# A nanobody on the helices of a small metal-binding protein

The surface this nanobody covered was mostly helical: a patch of methionine, leucine and phenylalanine, edged by charged residues and a short acidic loop. It belongs to the target, a small metal-binding protein from Cyanobacteriota. All structures and effects on binding here were computed, not measured.

Target: MSQEQQQRAKEAQEHAQESHKHGKMVEEMGQFLQQHAESSDDEQRGKLIEARGKSIQAHAKASLAHGKAAEDYGKSPQQSIESTEEHIKATEEHVKAAAEHVQATKEQLEKSKEILAKSKQHIDQLNIHPD

Starting nanobody: EVQLVESGGGLVQPGGSLRLSCAASGVTSGRYGMGWFRQAPGKGREFVATHGSKRSGGRTNYADSVKGRFTISRDNAGNSVYLQMNSLRAEDTAVYYCLFLEFSSSSSGGFEFYWGQGTQVTVSS

Computed backbone of the complex, before any changes:
């Protein structure tokens, strides 16, 4: 029975649990934005952020399930290949969760830069098109 | 950059009261909402209460678990929000985080989130 396989599987499960907590927070931030949005665009961005939080949680749950399977298979030398296969699946789902988290962050950052550029453009247009 | 400082946490018996404060500095817009989230040991952060911007009408929202017991309010003169917590229960034990949602001054929208470092509330029973 590989102690290293079991330890790697436990670590994958801990990472999945962390990702799940993070996804829940992202979901609730999206809800907060929706509750107080002052424009239709910000409300839709809140819905998108909420959806990504739910996606992070789904991938984290899948990663956790595969990590548990990897740990269980790792208890038997005859199931060492199955343990490795499940650990790979856990890692794949964790990477998907991380990618969704990056997208949620990027969307907020890109929107802020876009708004600053549009604000500058509107100021420039007012200077060109006096009332 | 917006910076948030929470205060007012502590140890209290069930049925007691606490008042949390969150002061924001570095605010670049007058258009912001503030709220409180909390995190109990081993759990994710969860919504508690929010207060909208003064210019948007200052609407408040509460999690069902705290309605009628908690009141969120905002300092008209400053960038501070308060959470009055009455009739506290053991399940209210958590680290309470201030969340600041700043809207762009642009009519096309936009926003940023900022988090405080948290203040511990412990309801012993």
């Amino acid at each position: 029975m590989s102690q290293e396989q079991q330890q790697r599987a436990k670590e994958a499960q801990e990472h999945a649990q962390e990702s799940h907590k993070h996804g829940k927070m992202v979901e609730e931030m999206g809800q907060f934005l929706q509750q107080h949005a002052e424009s239709s665009d910000d409300e839709q961005r809140g819905k998108l952020i909420e959806a990504r939080g739910k996606s992070i949680q789904a991938h984290a749950k899948a990663s956790l399930a595969h990590g548990k399977a990897a740990e269980d298979y790792g208890k038997s030398p005859q199931q060492s290949i199955e343990s490795t296969e499940e650990h790979i699946k856990a890692t794949e789902e964790h990477v998907k969760a991380a990618a969704e988290h990056v997208q949620a962050t990027k969307e907020q950052l890109e929107k802020s830069k876009e708004i600053l550029a549009k604000s500058k453009q509107h100021i420039d247009q007012l200077n060109i098109h006096p009332d | 950059e917006v910076q948030l400082v929470e205060s007012g946490g502590g140890l209290v018996q069930p049925g007691g009261s606490l008042r949390l404060s969150c002061a924001a500095s570095g605010v670049t817009s007058g258009r912001y909402g503030m709220g409180w989230f909390r995190q109990a040991p081993g759990k994710g952060r969860e919504f508690v209460a929010t207060h909208g911007s003064k210019r948007s009408g200052g609407r408040t929202n509460y999690a069902d678990s705290v309605k009628g017991r908690f009141t969120i309010s905002r300092d008209n003169a400053g960038n501070s929000v308060y959470l009055q917590m009455n009739s506290l229960r053991a399940e209210d034990t958590a680290v309470y985080y201030c969340l600041f949602l700043e809207f762009s001054s642009s009519s096309s929208g936009g926003f940023e989130f900022y988090w405080g470092q948290g203040t511990q509330v412990t309801v012993s029973s």

Numbering runs sequentially along each chain, without an antibody scheme. At the start, the binder's framework and CDR3 covered the target's Met25, Met29, Phe32 and Leu33, while CDR1 and CDR2 reached its Glu38. Each trial changed the parent sequence, meaning the best nanobody so far.

## Trial 1

S108P and G109D, in CDR3, were predicted to be very harmful. The original residues only grazed the target, near its Asp41 and Asp42, and the variant had no reliable pose. Proline may have constrained the loop, or aspartate may have met repulsion.

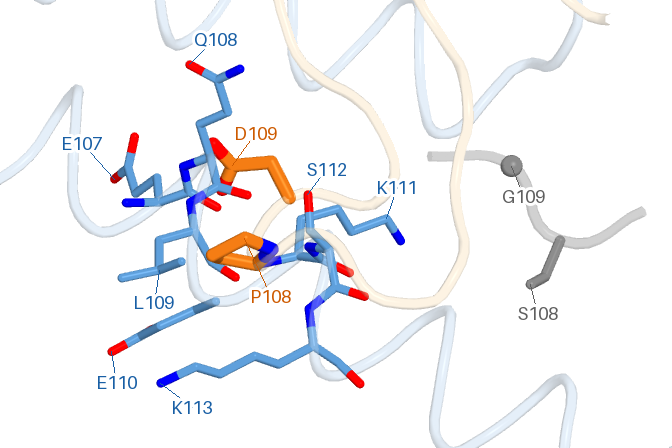
S108P and G109D on the parent's pose near target residues Glu107 to Lys113, with old side chains gray, new ones orange and the target's blue. In every panel, a dashed line is a polar contact in that particular model; the text follows the consensus of the predictions, so the two can differ.

## Trial 2

A large predicted loss followed G33I in CDR1, S53K in CDR2 and S104M in CDR3. Gly33 had lain near the target's Phe32, Ser53 had hydrogen-bonded to its Glu38, and Ser104 had rested on its Ile115. All three grew and no convincing pose emerged, so crowding was a possible cause.

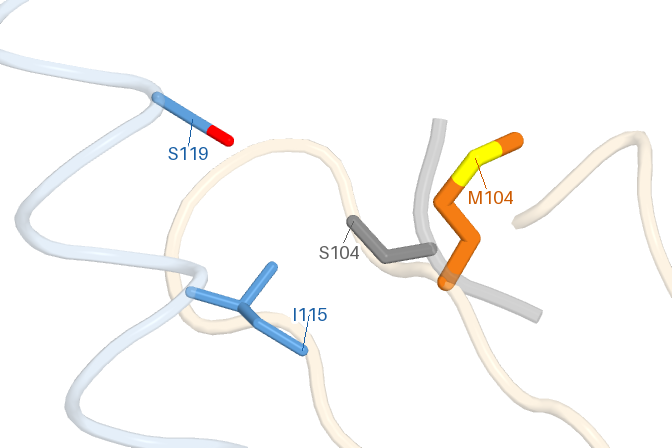
S104M on the parent's pose, beside target Ile115 and Ser119.

## Trial 3

In CDR2, T50I with S53T was predicted to be very harmful, leaving the pose uncertain. Thr50 had packed against the target's Phe32 and His36 and hydrogen-bonded to that histidine. Isoleucine lacks the hydroxyl for such a bond, though threonine at 53 could also have disturbed the bond to the target's Glu38.

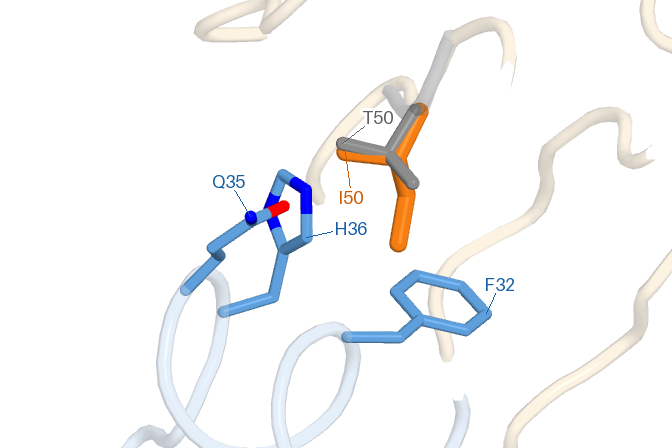
T50I on the parent's pose, with target Phe32, Gln35 and His36.

## Trial 4

The CDR3 pair G109N and F111M also came out as very harmful in the prediction. Gly109 had made little contact, but Phe111 had packed against the target's Leu33, Asp42, Arg45 and Ile49. No dependable pose remained, perhaps because flexible methionine could not replace a broad, rigid ring.

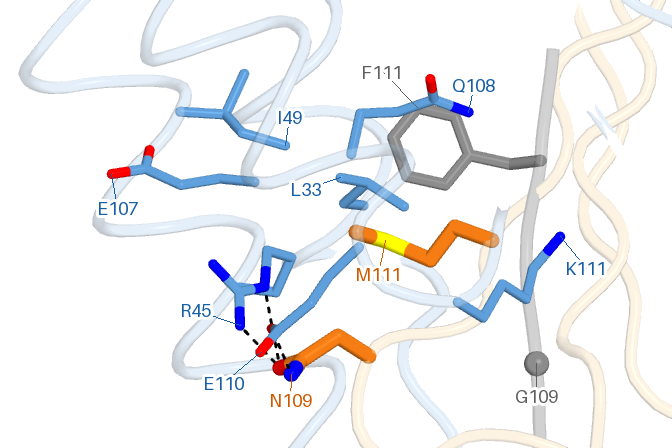
G109N and F111M, with target Leu33, Arg45 and Ile49.

## Trial 5

S56R in CDR2 and F103Q in CDR3 were predicted to be very helpful, and both entered the parent sequence. Ser56 had merely brushed the target's Glu38; arginine lay against that acidic residue and His36, and hydrogen-bonded to the Ala37 backbone. Gln103 gave up the ring's packing on the target's Leu33 but bonded to the backbone of its His36 and Glu38.

Elsewhere, the binder's Glu102 gained a salt bridge to the target's Lys120, while its Glu112 left the target's Ser112. Neither change could be credited alone.

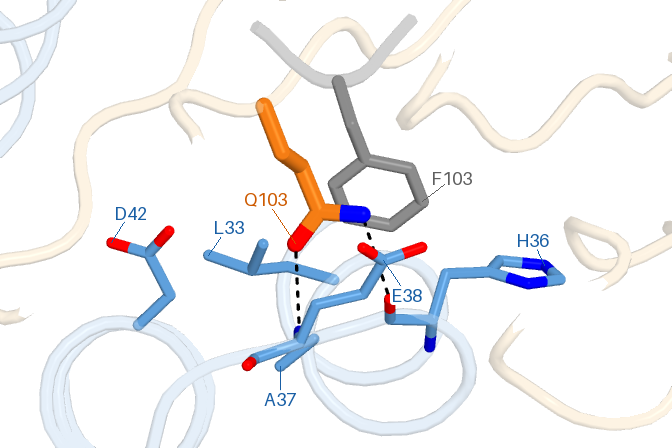
F103Q, with target Leu33, His36, Ala37, Glu38 and Asp42.

## Trial 6

On this new parent sequence, S108P and G109D were predicted to be very harmful, again without a trustworthy pose. The backbone of Ser108 in CDR3 had been hydrogen-bonded to the target's Arg45, an arrangement proline might have distorted. Gly109 had remained close to the target's acidic Asp42.

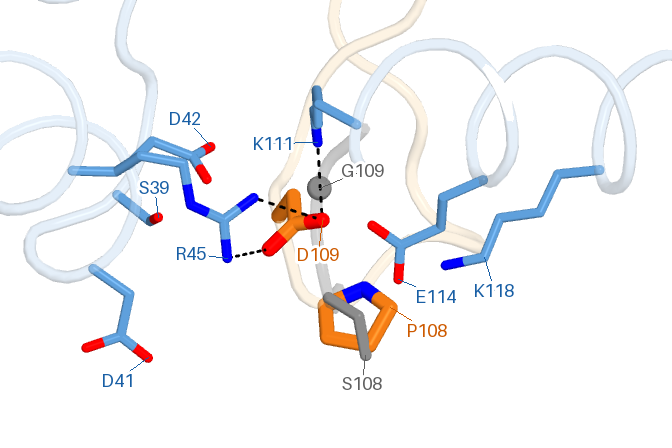
S108P and G109D, with target Asp41, Asp42 and Arg45.

## Trial 7

Three CDR3 changes, Q103F, G109D and E112Q, were together predicted to be helpful and were carried forward. Phe103 traded glutamine's backbone bonds for packing on the target's Leu33, His36, Ala37 and Asp42. Gln112 rested on the target's Ser112, where glutamate had touched Lys113. The framework's Phe37 and Phe47 also gained packing on the target's Phe32.

Asp109 only skimmed the target's Lys111 and Glu114. Its acceptance here made proline the likelier culprit in trials 1 and 6.

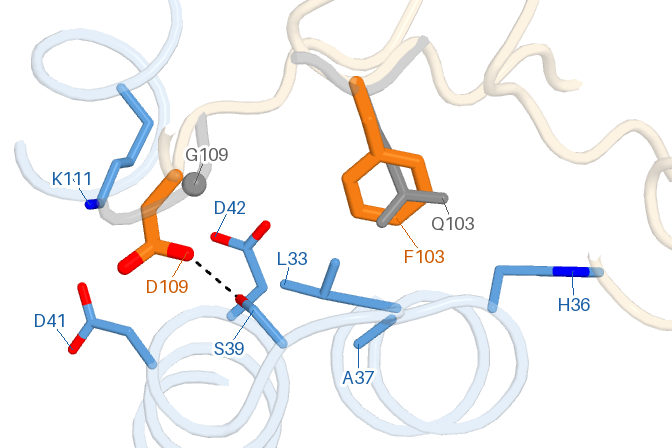
Q103F and G109D, with target Leu33, His36, Ala37, Asp42 and Lys111.

## Trial 8

The prediction for F103H, F111I and Q112N, all in CDR3, was very harmful. Both phenylalanines had covered the target's Leu33, and Gln112 had touched its Ser112. Smaller or more polar replacements plausibly left this area poorly filled, but no reliable pose was available to show it.

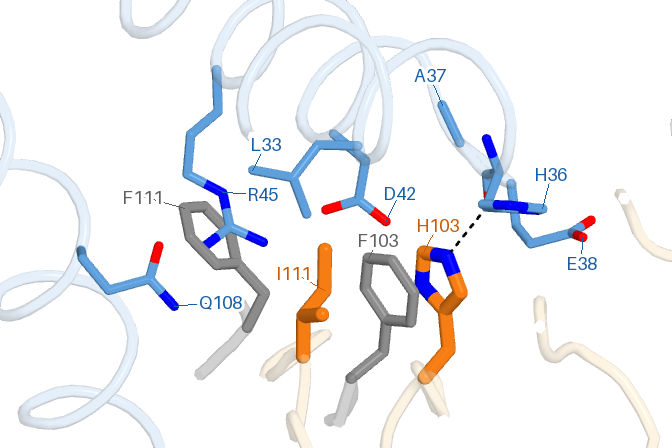
F103H and F111I, with target Leu33, His36, Arg45 and Gln108.

## Trial 9

R56S in CDR2 with S104G in CDR3 was predicted to be harmless, but brought no gain, so the parent sequence stayed. Arg56 had bonded to the backbone of the target's Gln35 and Ala37 and lain on its Glu38; Ser104 had hardly reached its Ile115. Neither replacement made steady contact, suggesting that the arginine's bonds were dispensable here.

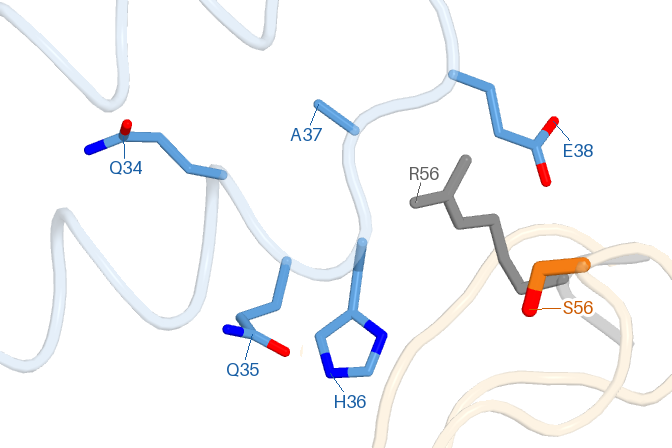
R56S, with target Gln35, Ala37 and Glu38.

## Trial 10

Within CDR3, E102R and F103N were predicted to be very harmful, and the pose became uncertain. Glu102 had only grazed the target's Ile115, while Phe103 had covered its Leu33 and His36. Either the charge reversal or the short asparagine could have been responsible. Polarity alone was a poor explanation, since glutamine had been accepted at 103.

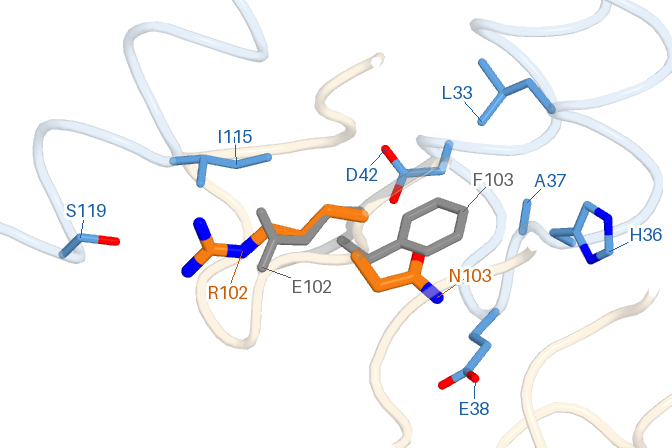
E102R and F103N on the parent's pose, with target Leu33, His36 and Ile115.

## Trial 11

L99I and G110L, both in CDR3, were predicted to be very harmful. Ile99 still packed on the target's Phe32, as leucine had. Gly110 had lain near the target's Asp42, Lys111 and Ile115, whereas leucine just brushed its Arg45. The binder's Phe113 lost the target's Gln108, and its Asn61 lost a bond to Gln35. Added bulk may have shifted the loop, though these contacts did not fully explain so large a loss.

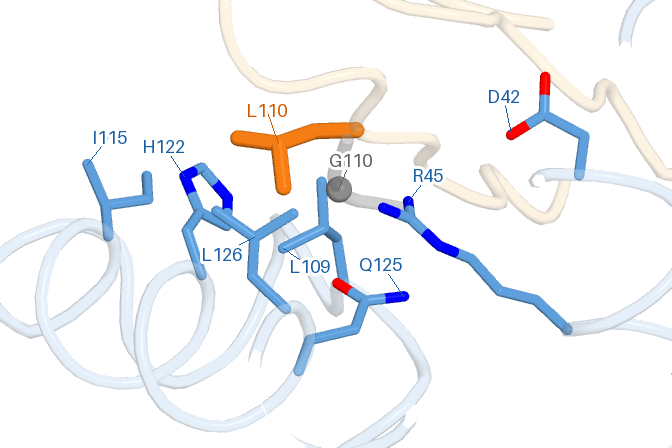
G110L, with target Asp42, Arg45 and Ile115.

## Trial 12

S104G and D109H in CDR3 were predicted to be helpful, and the variant became the parent sequence. Gly104, like serine, scarcely touched the target's Ile115. His109 packed against the target's Lys118, whereas aspartate had only skimmed its Lys111 and Glu114. Since S104G had brought no gain in trial 9, histidine was the likelier contributor, perhaps by laying its ring along the lysine while removing a negative charge near Glu114.

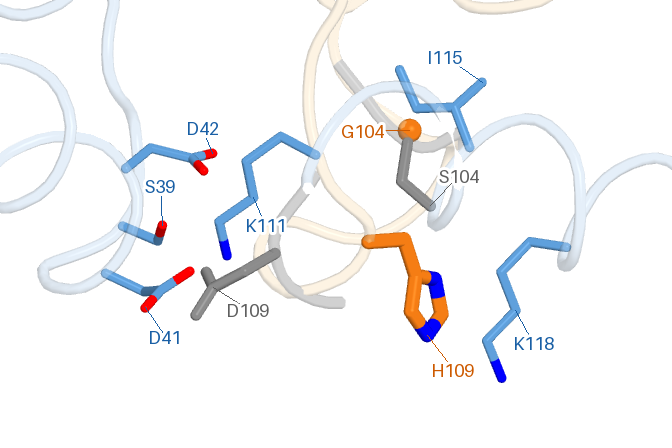
S104G and D109H, with target Lys111, Ile115 and Lys118.

## Trial 13

R31Y in CDR1 with H109Y in CDR3 was predicted to be very harmful and gave no convincing pose. Tyrosine could not reproduce Arg31's salt bridge to the target's Glu38, and the larger ring at 109 may have fitted poorly where histidine had met the target's Lys118.

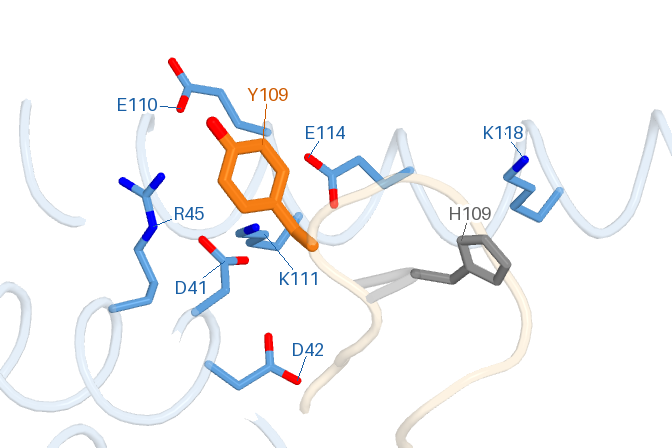
H109Y on the parent's pose, with target Lys111, Glu114 and Lys118.

## Trial 14

Replacing two glycines, G35S in CDR1 and G104V in CDR3, was very harmful by prediction, with no dependable pose. They had lightly touched the target's Phe32 and Ile115, respectively. Serine may have lacked room at 35; position 104 had accepted serine, but branched valine might have strained the loop.

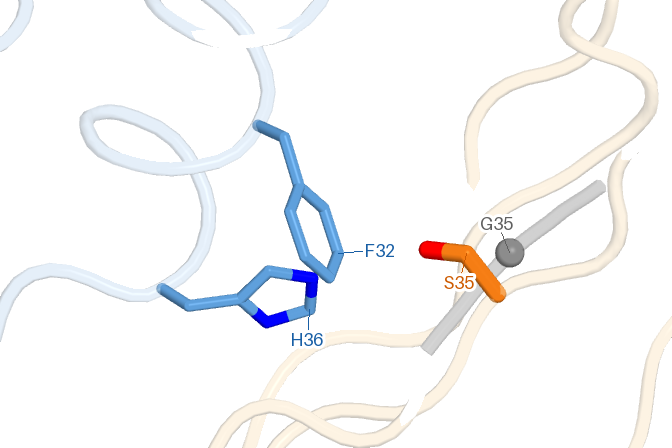
G35S, with target Phe32 and His36.

## Trial 15

Late in CDR3, Q112A and F113I were predicted to be very harmful. Gln112 had rested on the target's Ser112 and Phe113 on its Met29. The pose became unreliable, possibly because both side chains shrank and a favorable pairing of aromatic ring and methionine disappeared.

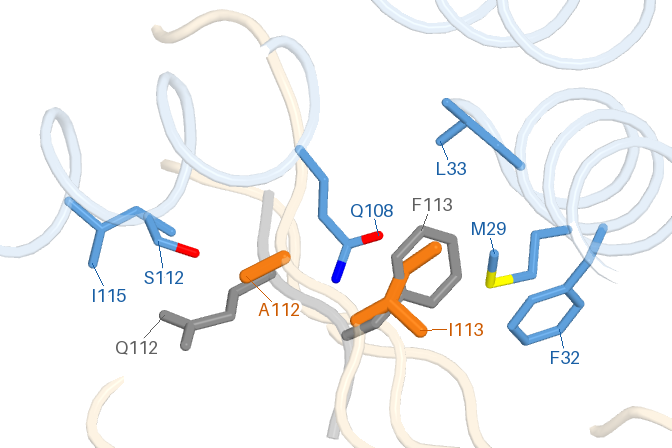
Q112A and F113I, with target Met29, Phe32 and Ser112.

## Trial 16

R59K in CDR2 and G110L in CDR3 were predicted to be harmful. Lys59 failed to keep arginine's hydrogen bond to the target's Gln35 backbone. Leu110 packed on the target's Lys111 and Ile115, which glycine had only grazed, but the binder's Phe111 lost its backbone bond to the target's Ser112, and its Thr50 lost packing on His36. The new packing apparently did not repay those losses.

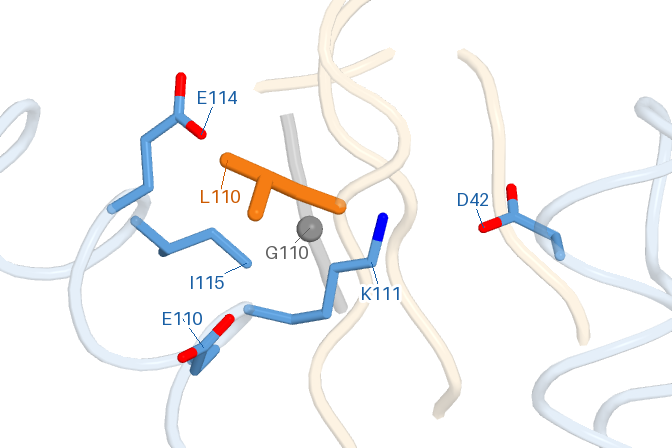
G110L, with target Lys111, Glu114 and Ile115.

## Trial 17

G35P in CDR1 with F103H in CDR3 was predicted to be very harmful, and no reliable pose emerged. Proline may have distorted the strand beside the target's Phe32, while histidine offered a more polar ring where Phe103 had covered the target's Leu33 and His36.

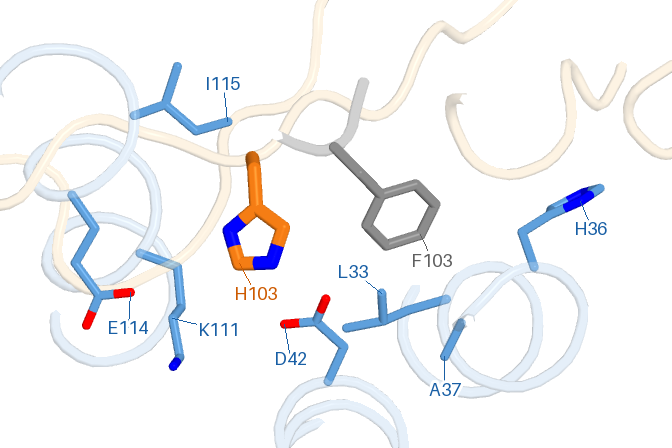
F103H on the parent's pose, with target Leu33, His36, Ala37 and Asp42.

## What this target wants

The best design came from trial 12 and carried S56R, S104G, G109H and E112Q relative to the start. Its interface was modelled with confidence, and its predicted binding was much better.

Final nanobody: EVQLVESGGGLVQPGGSLRLSCAASGVTSGRYGMGWFRQAPGKGREFVATHGSKRRGGRTNYADSVKGRFTISRDNAGNSVYLQMNSLRAEDTAVYYCLFLEFGSSSSHGFQFYWGQGTQVTVSS

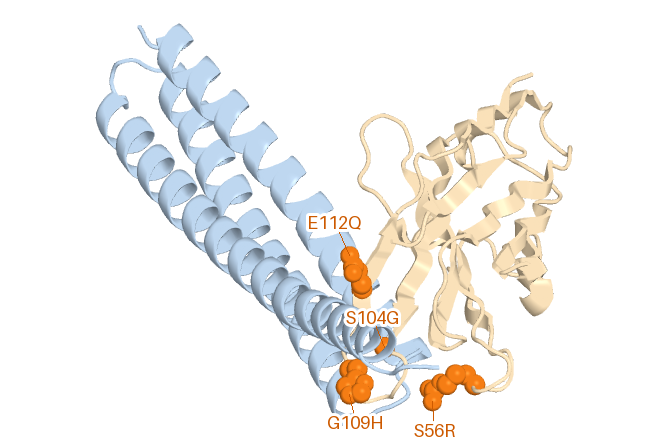
The final complex, with the target pale blue, the binder pale orange and side chains that differ from the start as orange spheres.

The predictions favored aromatic and aliphatic cover for the central patch. The binder's Phe37, Phe47, Leu99 and Leu101 surrounded the target's Phe32, its Phe103 and Phe111 covered Leu33, and its Phe113 and Trp115 lay on Met29. Position 103 also accepted glutamine, which bonded to the target's backbone.

At the rim, they favored polar partners: the binder's Thr50 for the target's His36, Arg31 and Arg55 for its Glu38, and Arg59 for its Gln35 backbone. The binder's His109 suited the target's Lys118, and Gln112 its Ser112, while Arg56 appeared optional.

They disfavored variants with proline at binder position 108, larger residues at Gly33, Gly35 or Gly110, anything bigger than serine at 104, histidine or asparagine at 103, or no ring at 111 or 113. Because changes always came in groups, each of these warnings remained an inference.